# Side-chain swaps in a nanobody against lipoprotein yfgL

The target is lipoprotein yfgL from Enterobacteriaceae, possibly a single domain of it: MLTAPALYNGSLVVGDSEGYLHWINPEDGRFVAQQKVDSSGFLTEPVVADGKLLIQAKDGTVYAITR

The starting nanobody, numbered sequentially along the chain like the target: QVQLQESGGGLVMTGGSLRLSCAVSGRISSYTIMAWFRQAPGKEREFVSGMLLARRYTYSADSVKDRFTISRDKTKNTVYLQMNSLKPEDTAVYYCAAVKPSDDVRMTDADPFDYWGQGTQVTVSS

Modelled complex:
Amino acid sequence: MLTAPALYNGSLVVGDSEGYLHWINPEDGRFVAQQKVDSSGFLTEPVVADGKLLIQAKDGTVYAITR
Amino acid sequence: QVQLQESGGGLVMTGGSLRLSCAVSGRISSYTIMAWFRQAPGKEREFVSGMLLARRYTYSADSVKDRFTISRDKTKNTVYLQMNSLKPEDTAVYYCAAVKPSDDVRMTDADPFDYWGQGTQVTVSS
Repeated sequence: MLTAPALYNGSLVVGDSEGYLHWINPEDGRFVAQQKVDSSGFLTEPVVADGKLLIQAKDGTVYAITR
Repeated sequence: QVQLQESGGGLVMTGGSLRLSCAVSGRISSYTIMAWFRQAPGKEREFVSGMLLARRYTYSADSVKDRFTISRDKTKNTVYLQMNSLKPEDTAVYYCAAVKPSDDVRMTDADPFDYWGQGTQVTVSS
């Protein structure tokens, strides 16, 4: 299951229930990269704030990612 | 700067309820993480419940997740902890804490939190 997407620095970003982030080209919808971030999984759409992508995992960890 | 002030503590009988409030003064943003911690005499400060303010999703310690609920009232710049079905083991000083994440934050750890209130005592009698 994927979270709803967020737009961050020109990419759509979604998390999944296994703790991956997927980076998507918004122009053609192609998956450009995936990144294992967490082992508990993601529940919520990312928040873009202060130049960072924030995403909360099921175990309560909030990841702050910059690109 | 952010300043936090807890209120709502007191003495309550086992099985009772209390609602704690954490009034926030200063600038707070939707990407702030706020949490409640508690510390009983002679014990380490422990995580109770927390939330990323931008989202409605909360995270609570297993020992309280069926009884305690964290929430936010944007209009009052206040975060609450609703405590139901209180037990003597819930007796502690309860602290409100806040952090604006610059790195990853594990809510269960007190170390990342930059701002702390003075605490409010909750005493649950049998």

All structures and binding effects described here come from computation, and none has been observed experimentally.

## Design 1: R55I

R55, in the binder's CDR2, forms a salt bridge with target E45, hydrogen-bonds to the backbone of E45 and P46, and lies against V47. If the binder acquires R55I, the complex is predicted to be less stable. The variant has no reliable pose. Isoleucine can supply neither the charge nor the hydrogen bonds, and presumably nothing here compensates. The starting design remains the parent sequence.

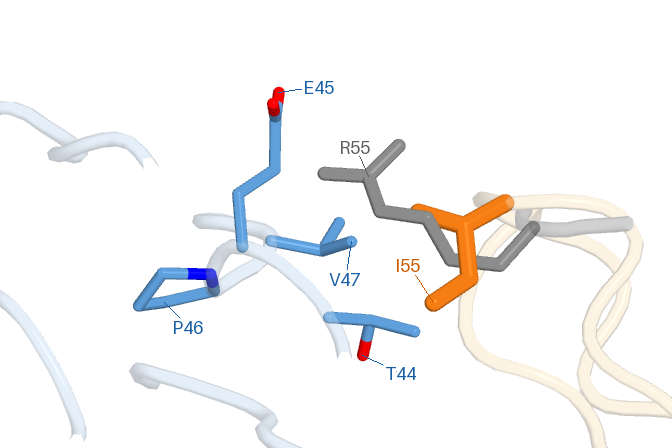
R55I laid onto the parent's pose near target T44, E45, P46 and V47, with the old side chain gray, the new one orange and target residues blue. Throughout, dashed lines are the polar contacts of just the one model drawn; some don't hold up in repeat predictions, and the text doesn't count them.

## Design 2: I33M

I33, in CDR1, rests against V62 on a target strand. The predicted effect of I33M on binding is negative, and we keep isoleucine. No dependable pose emerges. Both residues are hydrophobic, so the likely issue is shape: a compact, branched side chain may fit against valine better than a long, flexible one.

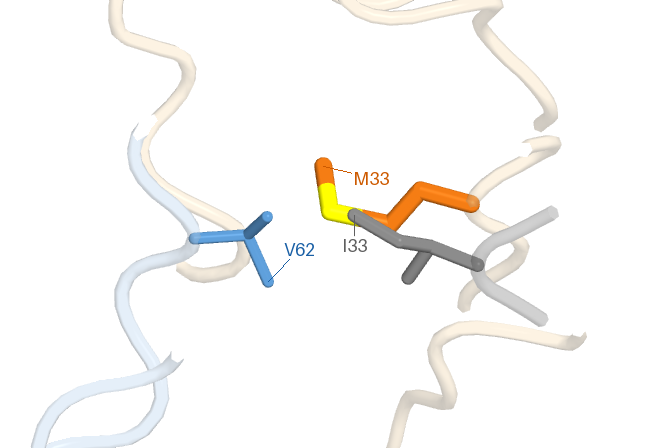
I33M beside target V62.

## Design 3: D103P/D104R

In CDR3, D103 only grazes target V62 and A64, while D104 packs against Y63 and hydrogen-bonds to the A64 backbone. With D103P/D104R introduced, predicted affinity rises, and this becomes the parent sequence.

P103 makes a main-chain hydrogen bond with A64, and R104 lies across target T61 and Y63. Binder L52 and P101 also gain contact with V62, and P101 with A64. Proline may steady the loop while arginine's long side chain covers the strand, but we cannot divide the credit between them.

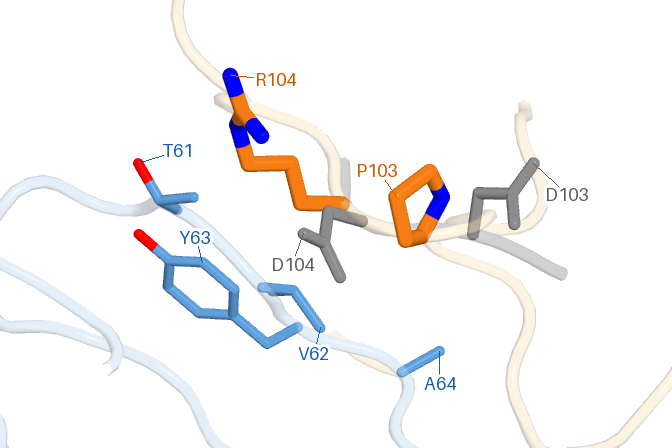
D103P/D104R with target T61, V62, Y63 and A64.

## Design 4: Y59R

Y59, in CDR2, packs against target D59 and G60. Carrying Y59R, the nanobody is predicted to be a much weaker binder than the parent sequence, and the swap is dropped. It cannot be placed with confidence. Arginine might seem a natural partner for an aspartate, but a flat ring probably suits the exposed backbone around glycine better.

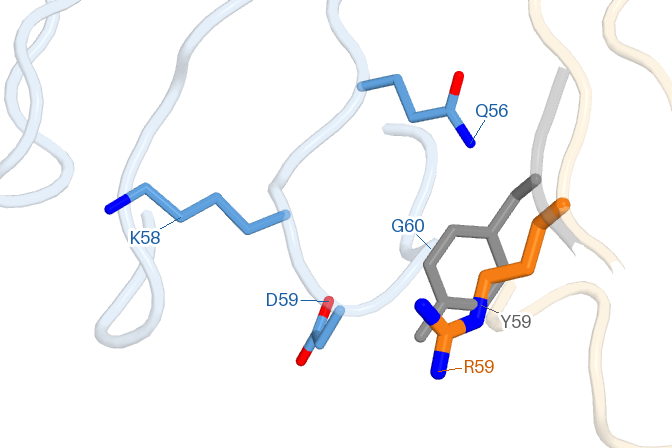
Y59R near target Q56, K58, D59 and G60.

## Design 5: Y31N/P103D

Y31, in CDR1, touches target D50, K52 and L54, and binder P103 bonds through its backbone to A64. When we examine binding for Y31N/P103D, the computed result is parity with the parent sequence, which stays.

N31 still reaches D50 and L54, and D103 keeps the backbone bond, though binder P101 slips off V62. Unless the swaps offset each other, neither the ring at 31 nor the proline at 103 seems essential.

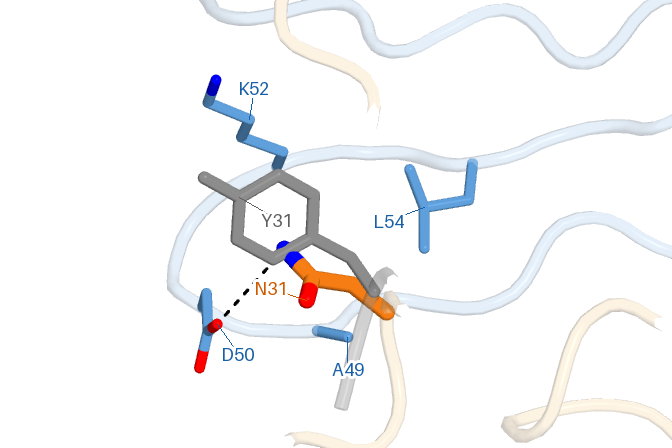
Y31N with target A49, D50, K52 and L54.

## Design 6: Y57K/P101Y

Y57 in CDR2 contacts target T44, and P101 in CDR3 sits against V62 and A64. In the model, Y57K/P101Y destabilizes the complex, so neither swap is kept. There is no trustworthy pose to inspect. Lysine gives up an aromatic surface, and tyrosine may be too bulky in place of proline; either could be responsible.

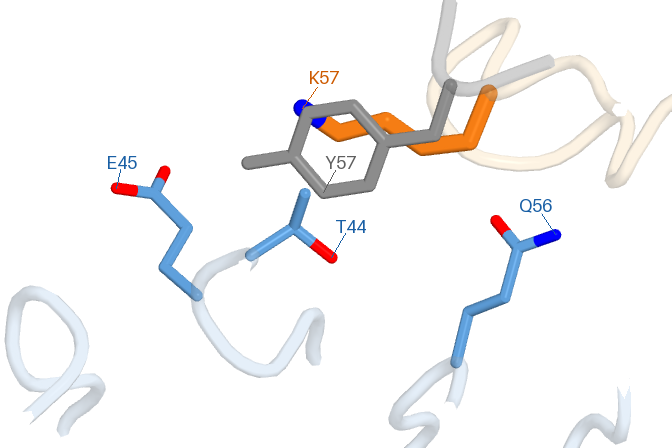
Y57K near target T44, E45 and Q56.

## Design 7: S30M/L52M

S30 in CDR1 brushes target A49 and D50, while L52 in CDR2 packs on target L54 and V62. Should the binder take on S30M/L52M, the complex is expected to be about as stable as before. The parent sequence is unchanged.

M52 covers the same hydrophobic pair, and M30 makes a backbone hydrogen bond to D50. Meanwhile binder P101 loses V62 and R104 loses T61, so the gains and losses may simply cancel.

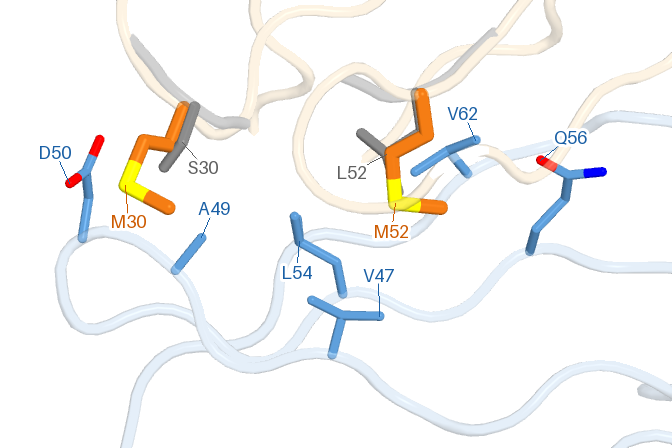
S30M/L52M with target V47, A49, D50, L54, Q56 and V62.

## Design 8: P101M

Binder P101 lies against target V62 and A64. P101M has a positive effect on predicted binding and enters the parent sequence.

M101 keeps those contacts and adds Y63, probably because a flexible hydrophobic chain can follow the strand further than proline can. CDR2 adjusts too: Y57 now packs on target L54 and V62 and hydrogen-bonds to the L54 backbone. In exchange, binder L52 leaves L54 and V62, and binder M107 loses a main-chain bond with G60.

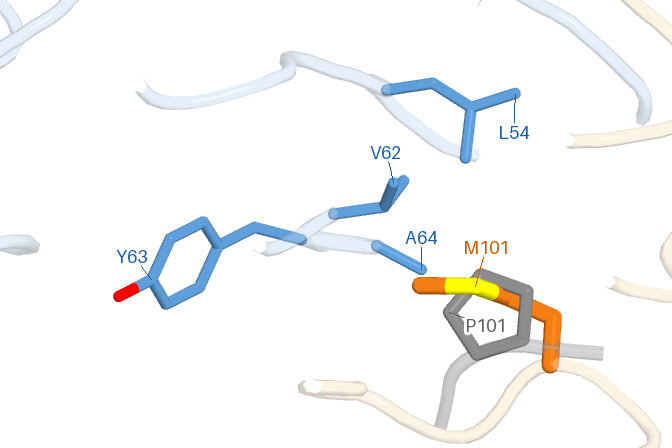
P101M with target L54, V62, Y63 and A64.

## Design 9: Y31F

Binder Y31 now contacts target A49, D50 and L54. With Y31F in place, modelled affinity falls sharply, and the swap is discarded.

F31 finds no lasting contact, and binder Y57 loses its hold on target L54 and I55. New contacts, from binder L52 to V62, binder A54 to V47 and M101 to target K52, evidently do not compensate. A large, wholly nonpolar ring may sit poorly beside D50, although the contacts do not really explain so large a loss.

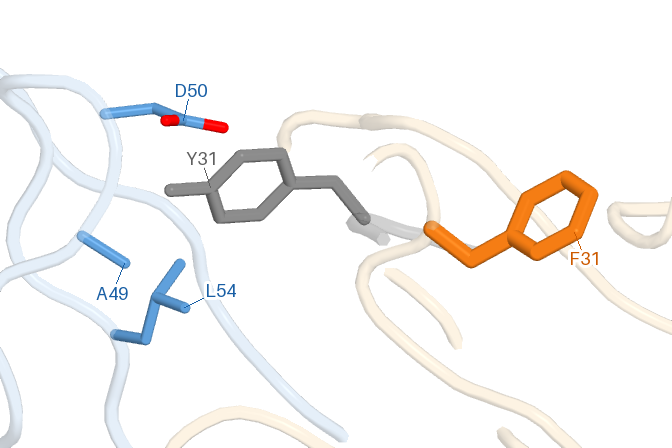
Y31F with target A49, D50 and L54.

## Design 10: Y31F/Y57N

Binder Y31 packs on target A49, D50 and L54. Binder Y57 spreads over target L54, I55, Q56 and V62 and hydrogen-bonds to the backbone of E45 and L54. Carrying Y31F/Y57N, the nanobody is probably, by prediction, a far weaker binder, and the parent sequence stands.

No convincing pose is found. Asparagine could hardly cover the same surface as tyrosine, but Y31F alone already carries a large predicted penalty, so the cost of Y57N is unknown.

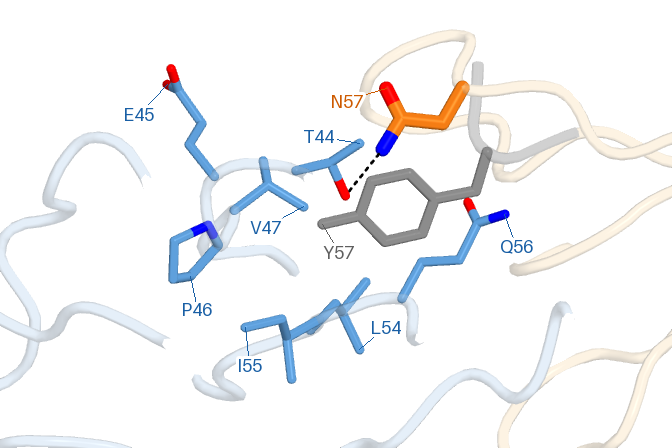
Y57N with target T44, E45, P46, V47, L54, I55 and Q56.

## Design 11: R104E/R106L

In CDR3, R104 packs against and hydrogen-bonds to target Y63, while R106 only skims target D59 and T61. For R104E/R106L, the binding prediction shows a large loss relative to the parent sequence, which we retain. The pose is unresolved. Removing both positive charges and adding a negative one may be unfavorable near target D59, and glutamate would cover Y63 less well.

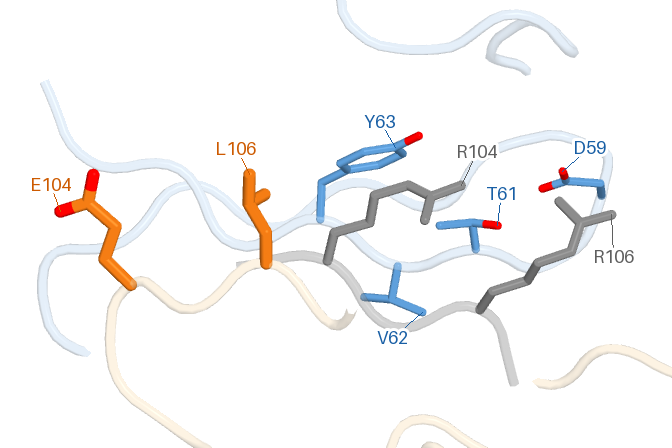
R104E/R106L laid onto the parent's pose near target D59, T61, V62 and Y63.

## Design 12: R55S/Y59F

In the current parent sequence, binder R55 only packs on target V47, and binder Y59 lies on target D59 and G60. The computed outcome of R55S/Y59F is a strongly destabilized complex, and both swaps are rejected.

Without a reliable pose, we cannot separate them. Serine would offer V47 little surface, while phenylalanine keeps the ring but removes a hydroxyl that may matter beside an acidic loop.

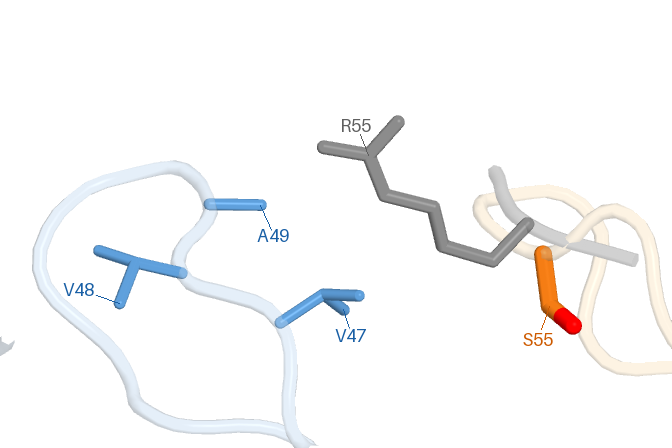
R55S laid onto the parent's pose near target V47, V48 and A49.

## Design 13: V105M

V105, in CDR3, pairs with target V62 through a main-chain hydrogen bond. Assuming the binder acquires V105M, the modelled complex is far less stable, so valine stays. No credible pose remains. Methionine has the same backbone groups, but β-branched valine favors an extended conformation and may hold them in position for pairing.

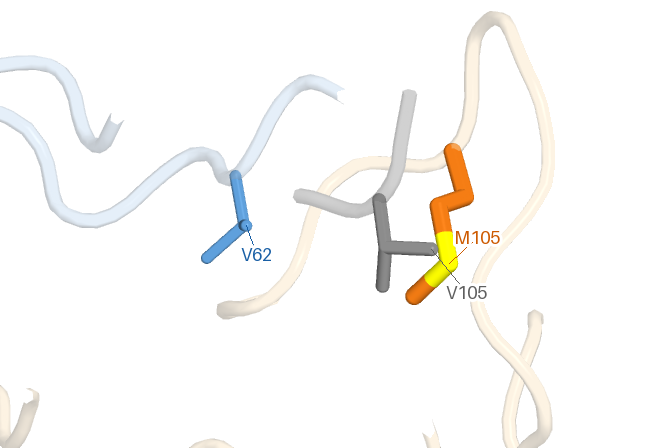
V105M laid onto the parent's pose beside target V62.

## Design 14: R104N/R106S

Binder R104 has its packing and hydrogen bond with target Y63, and R106 its light contact with target D59 and T61. The predicted effect of R104N/R106S is strongly negative, and the parent sequence is kept.

The binder again has no well-defined placement. This pair adds no negative charge, so repulsion alone is unlikely to explain both double swaps. The reach or positive charge of at least one arginine probably matters.

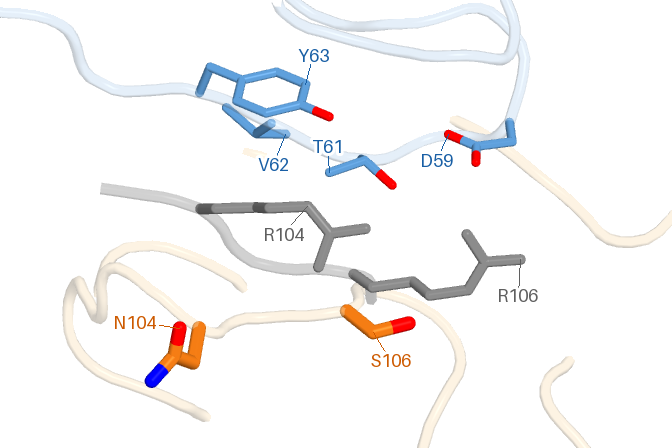
R104N/R106S laid onto the parent's pose near target D59, T61, V62 and Y63.

## Design 15: Y31A

Binder Y31 sits against target A49, D50 and L54. With Y31A introduced, computed affinity rises, giving a new parent sequence.

A31 only just reaches those residues. Binder L52 regains target L54, while Y57 loses its contacts with L54 and V62, so the contacts do not account for the gain. Given the asparagine and phenylalanine variants, one reading is that this site needs no ring: a small residue fits easily, and a large one is tolerated only with a polar tip.

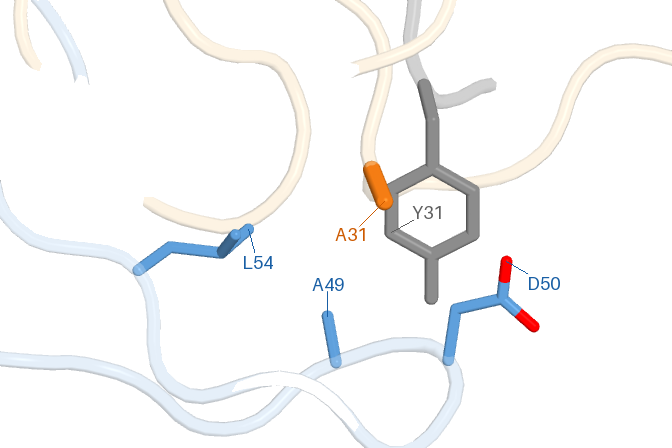
Y31A with target A49, D50 and L54.

## Design 16: R55G/P112D

Binder R55 is again salt-bridged to target E45 and packed against E45 and V47, while P112 in CDR3 has no persistent target contact. Carrying R55G/P112D, the nanobody is predicted to be a stronger binder, and both swaps join the parent sequence.

Neither new residue holds onto the target. Instead, binder R56 takes over the E45 salt bridge and V47 packing, and A31 settles against A49. Glycine may let the loop turn to present R56, in a way isoleucine and serine perhaps do not. Those variants had different backgrounds, however, and P112D may contribute indirectly.

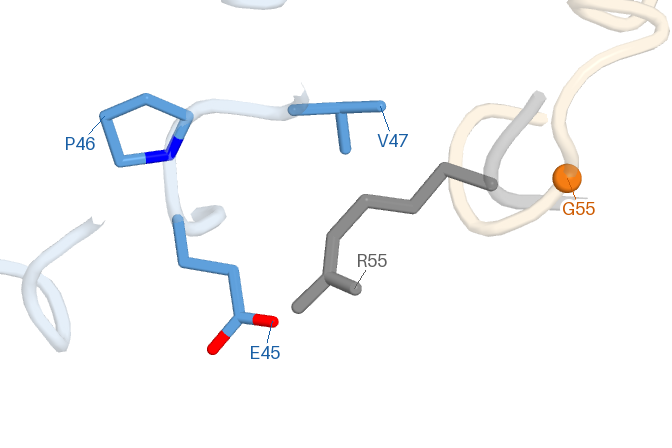
R55G near target E45, P46 and V47.

## Design 17: S30D/S102T

Binder S30 lightly touches target A49 and D50, and S102 in CDR3 just reaches A64. Binding computed for S30D/S102T is on a par with the parent sequence, and neither swap is adopted.

D30 grazes only A49, and T102 remains marginal at A64. Binder S29 picks up D50, while Y57 lets go of T44. Both swapped positions seem too peripheral for these changes to matter much.

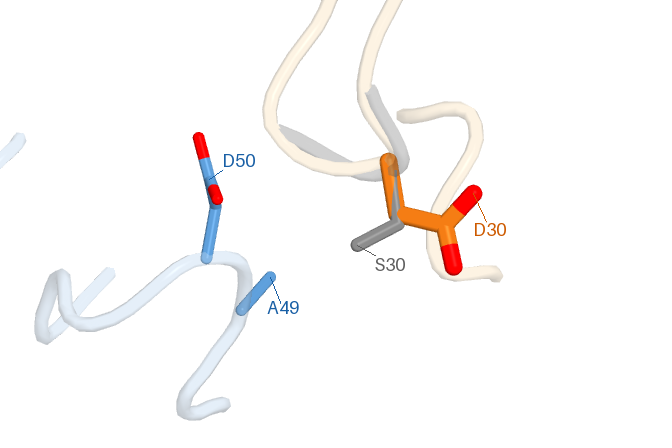
S30D near target A49 and D50.

## Design 18: L52V/R56K

Binder L52 packs on target L54, and binder R56 contacts E45 and V47, with a salt bridge to E45. L52V/R56K is predicted to destabilize the complex and is not carried forward.

K56 preserves the salt bridge and V47 contact, while V52 touches target V62 instead of L54. Binder S29 gains D50, but Y57 loses V62 and binder T58 loses its backbone hydrogen bond to target Q56. These conservative swaps seem to loosen the rest of CDR2, though we cannot say which is responsible.

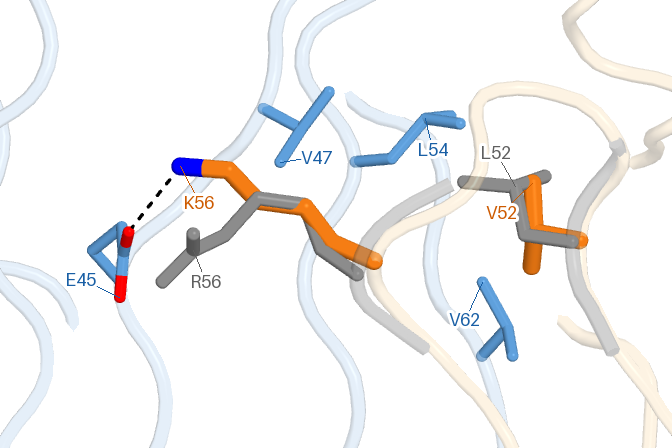
L52V/R56K with target E45, V47, L54 and V62.

## The resulting nanobody

The best design overall is design 16, which carries Y31A/R55G/P101M/D103P/D104R/P112D. Its predicted binding is far better than that of the starting nanobody, and its modelled interface is moderately confident.

Its sequence: QVQLQESGGGLVMTGGSLRLSCAVSGRISSATIMAWFRQAPGKEREFVSGMLLAGRYTYSADSVKDRFTISRDKTKNTVYLQMNSLKPEDTAVYYCAAVKMSPRVRMTDADDFDYWGQGTQVTVSS

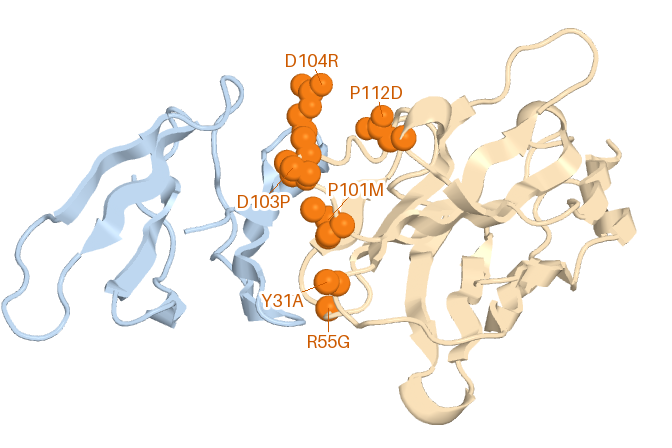
The whole final complex, with the target pale blue, the binder pale orange and side chains that differ from the start as orange spheres.

## What this target wants from a binder

The predictions favor hydrophobic cover over the strands bearing target L54 and V62. Binder I33 supplies a branched side chain against V62, L52 meets L54, and flexible M101 spans L54, V62, Y63 and A64. Alongside, binder P103 and V105 make main-chain bonds with A64 and V62, with valine preferred to methionine at 105. Long, positive side chains are favored at binder 104 and 106, where arginines lie on target T61 and, for R104, Y63.

In CDR2, the predictions favor an arginine facing target E45 and V47, best presented from position 56 in the design with glycine at 55. They also favor keeping both tyrosines. Binder Y57 packs across target T44, V47, L54, I55, Q56 and V62 and bonds to the target's backbone, helped by T58 at Q56, while binder Y59 covers target D59 and G60. At binder 31, a small residue against A49 does best, and positions 30 and 102 appear permissive.

The swaps to avoid, on these predictions, are phenylalanine at binder 31, methionine at 33 or 105, and arginine at 59. Removing both CDR3 arginines is also disfavored, as is leaving target E45 without a positive partner.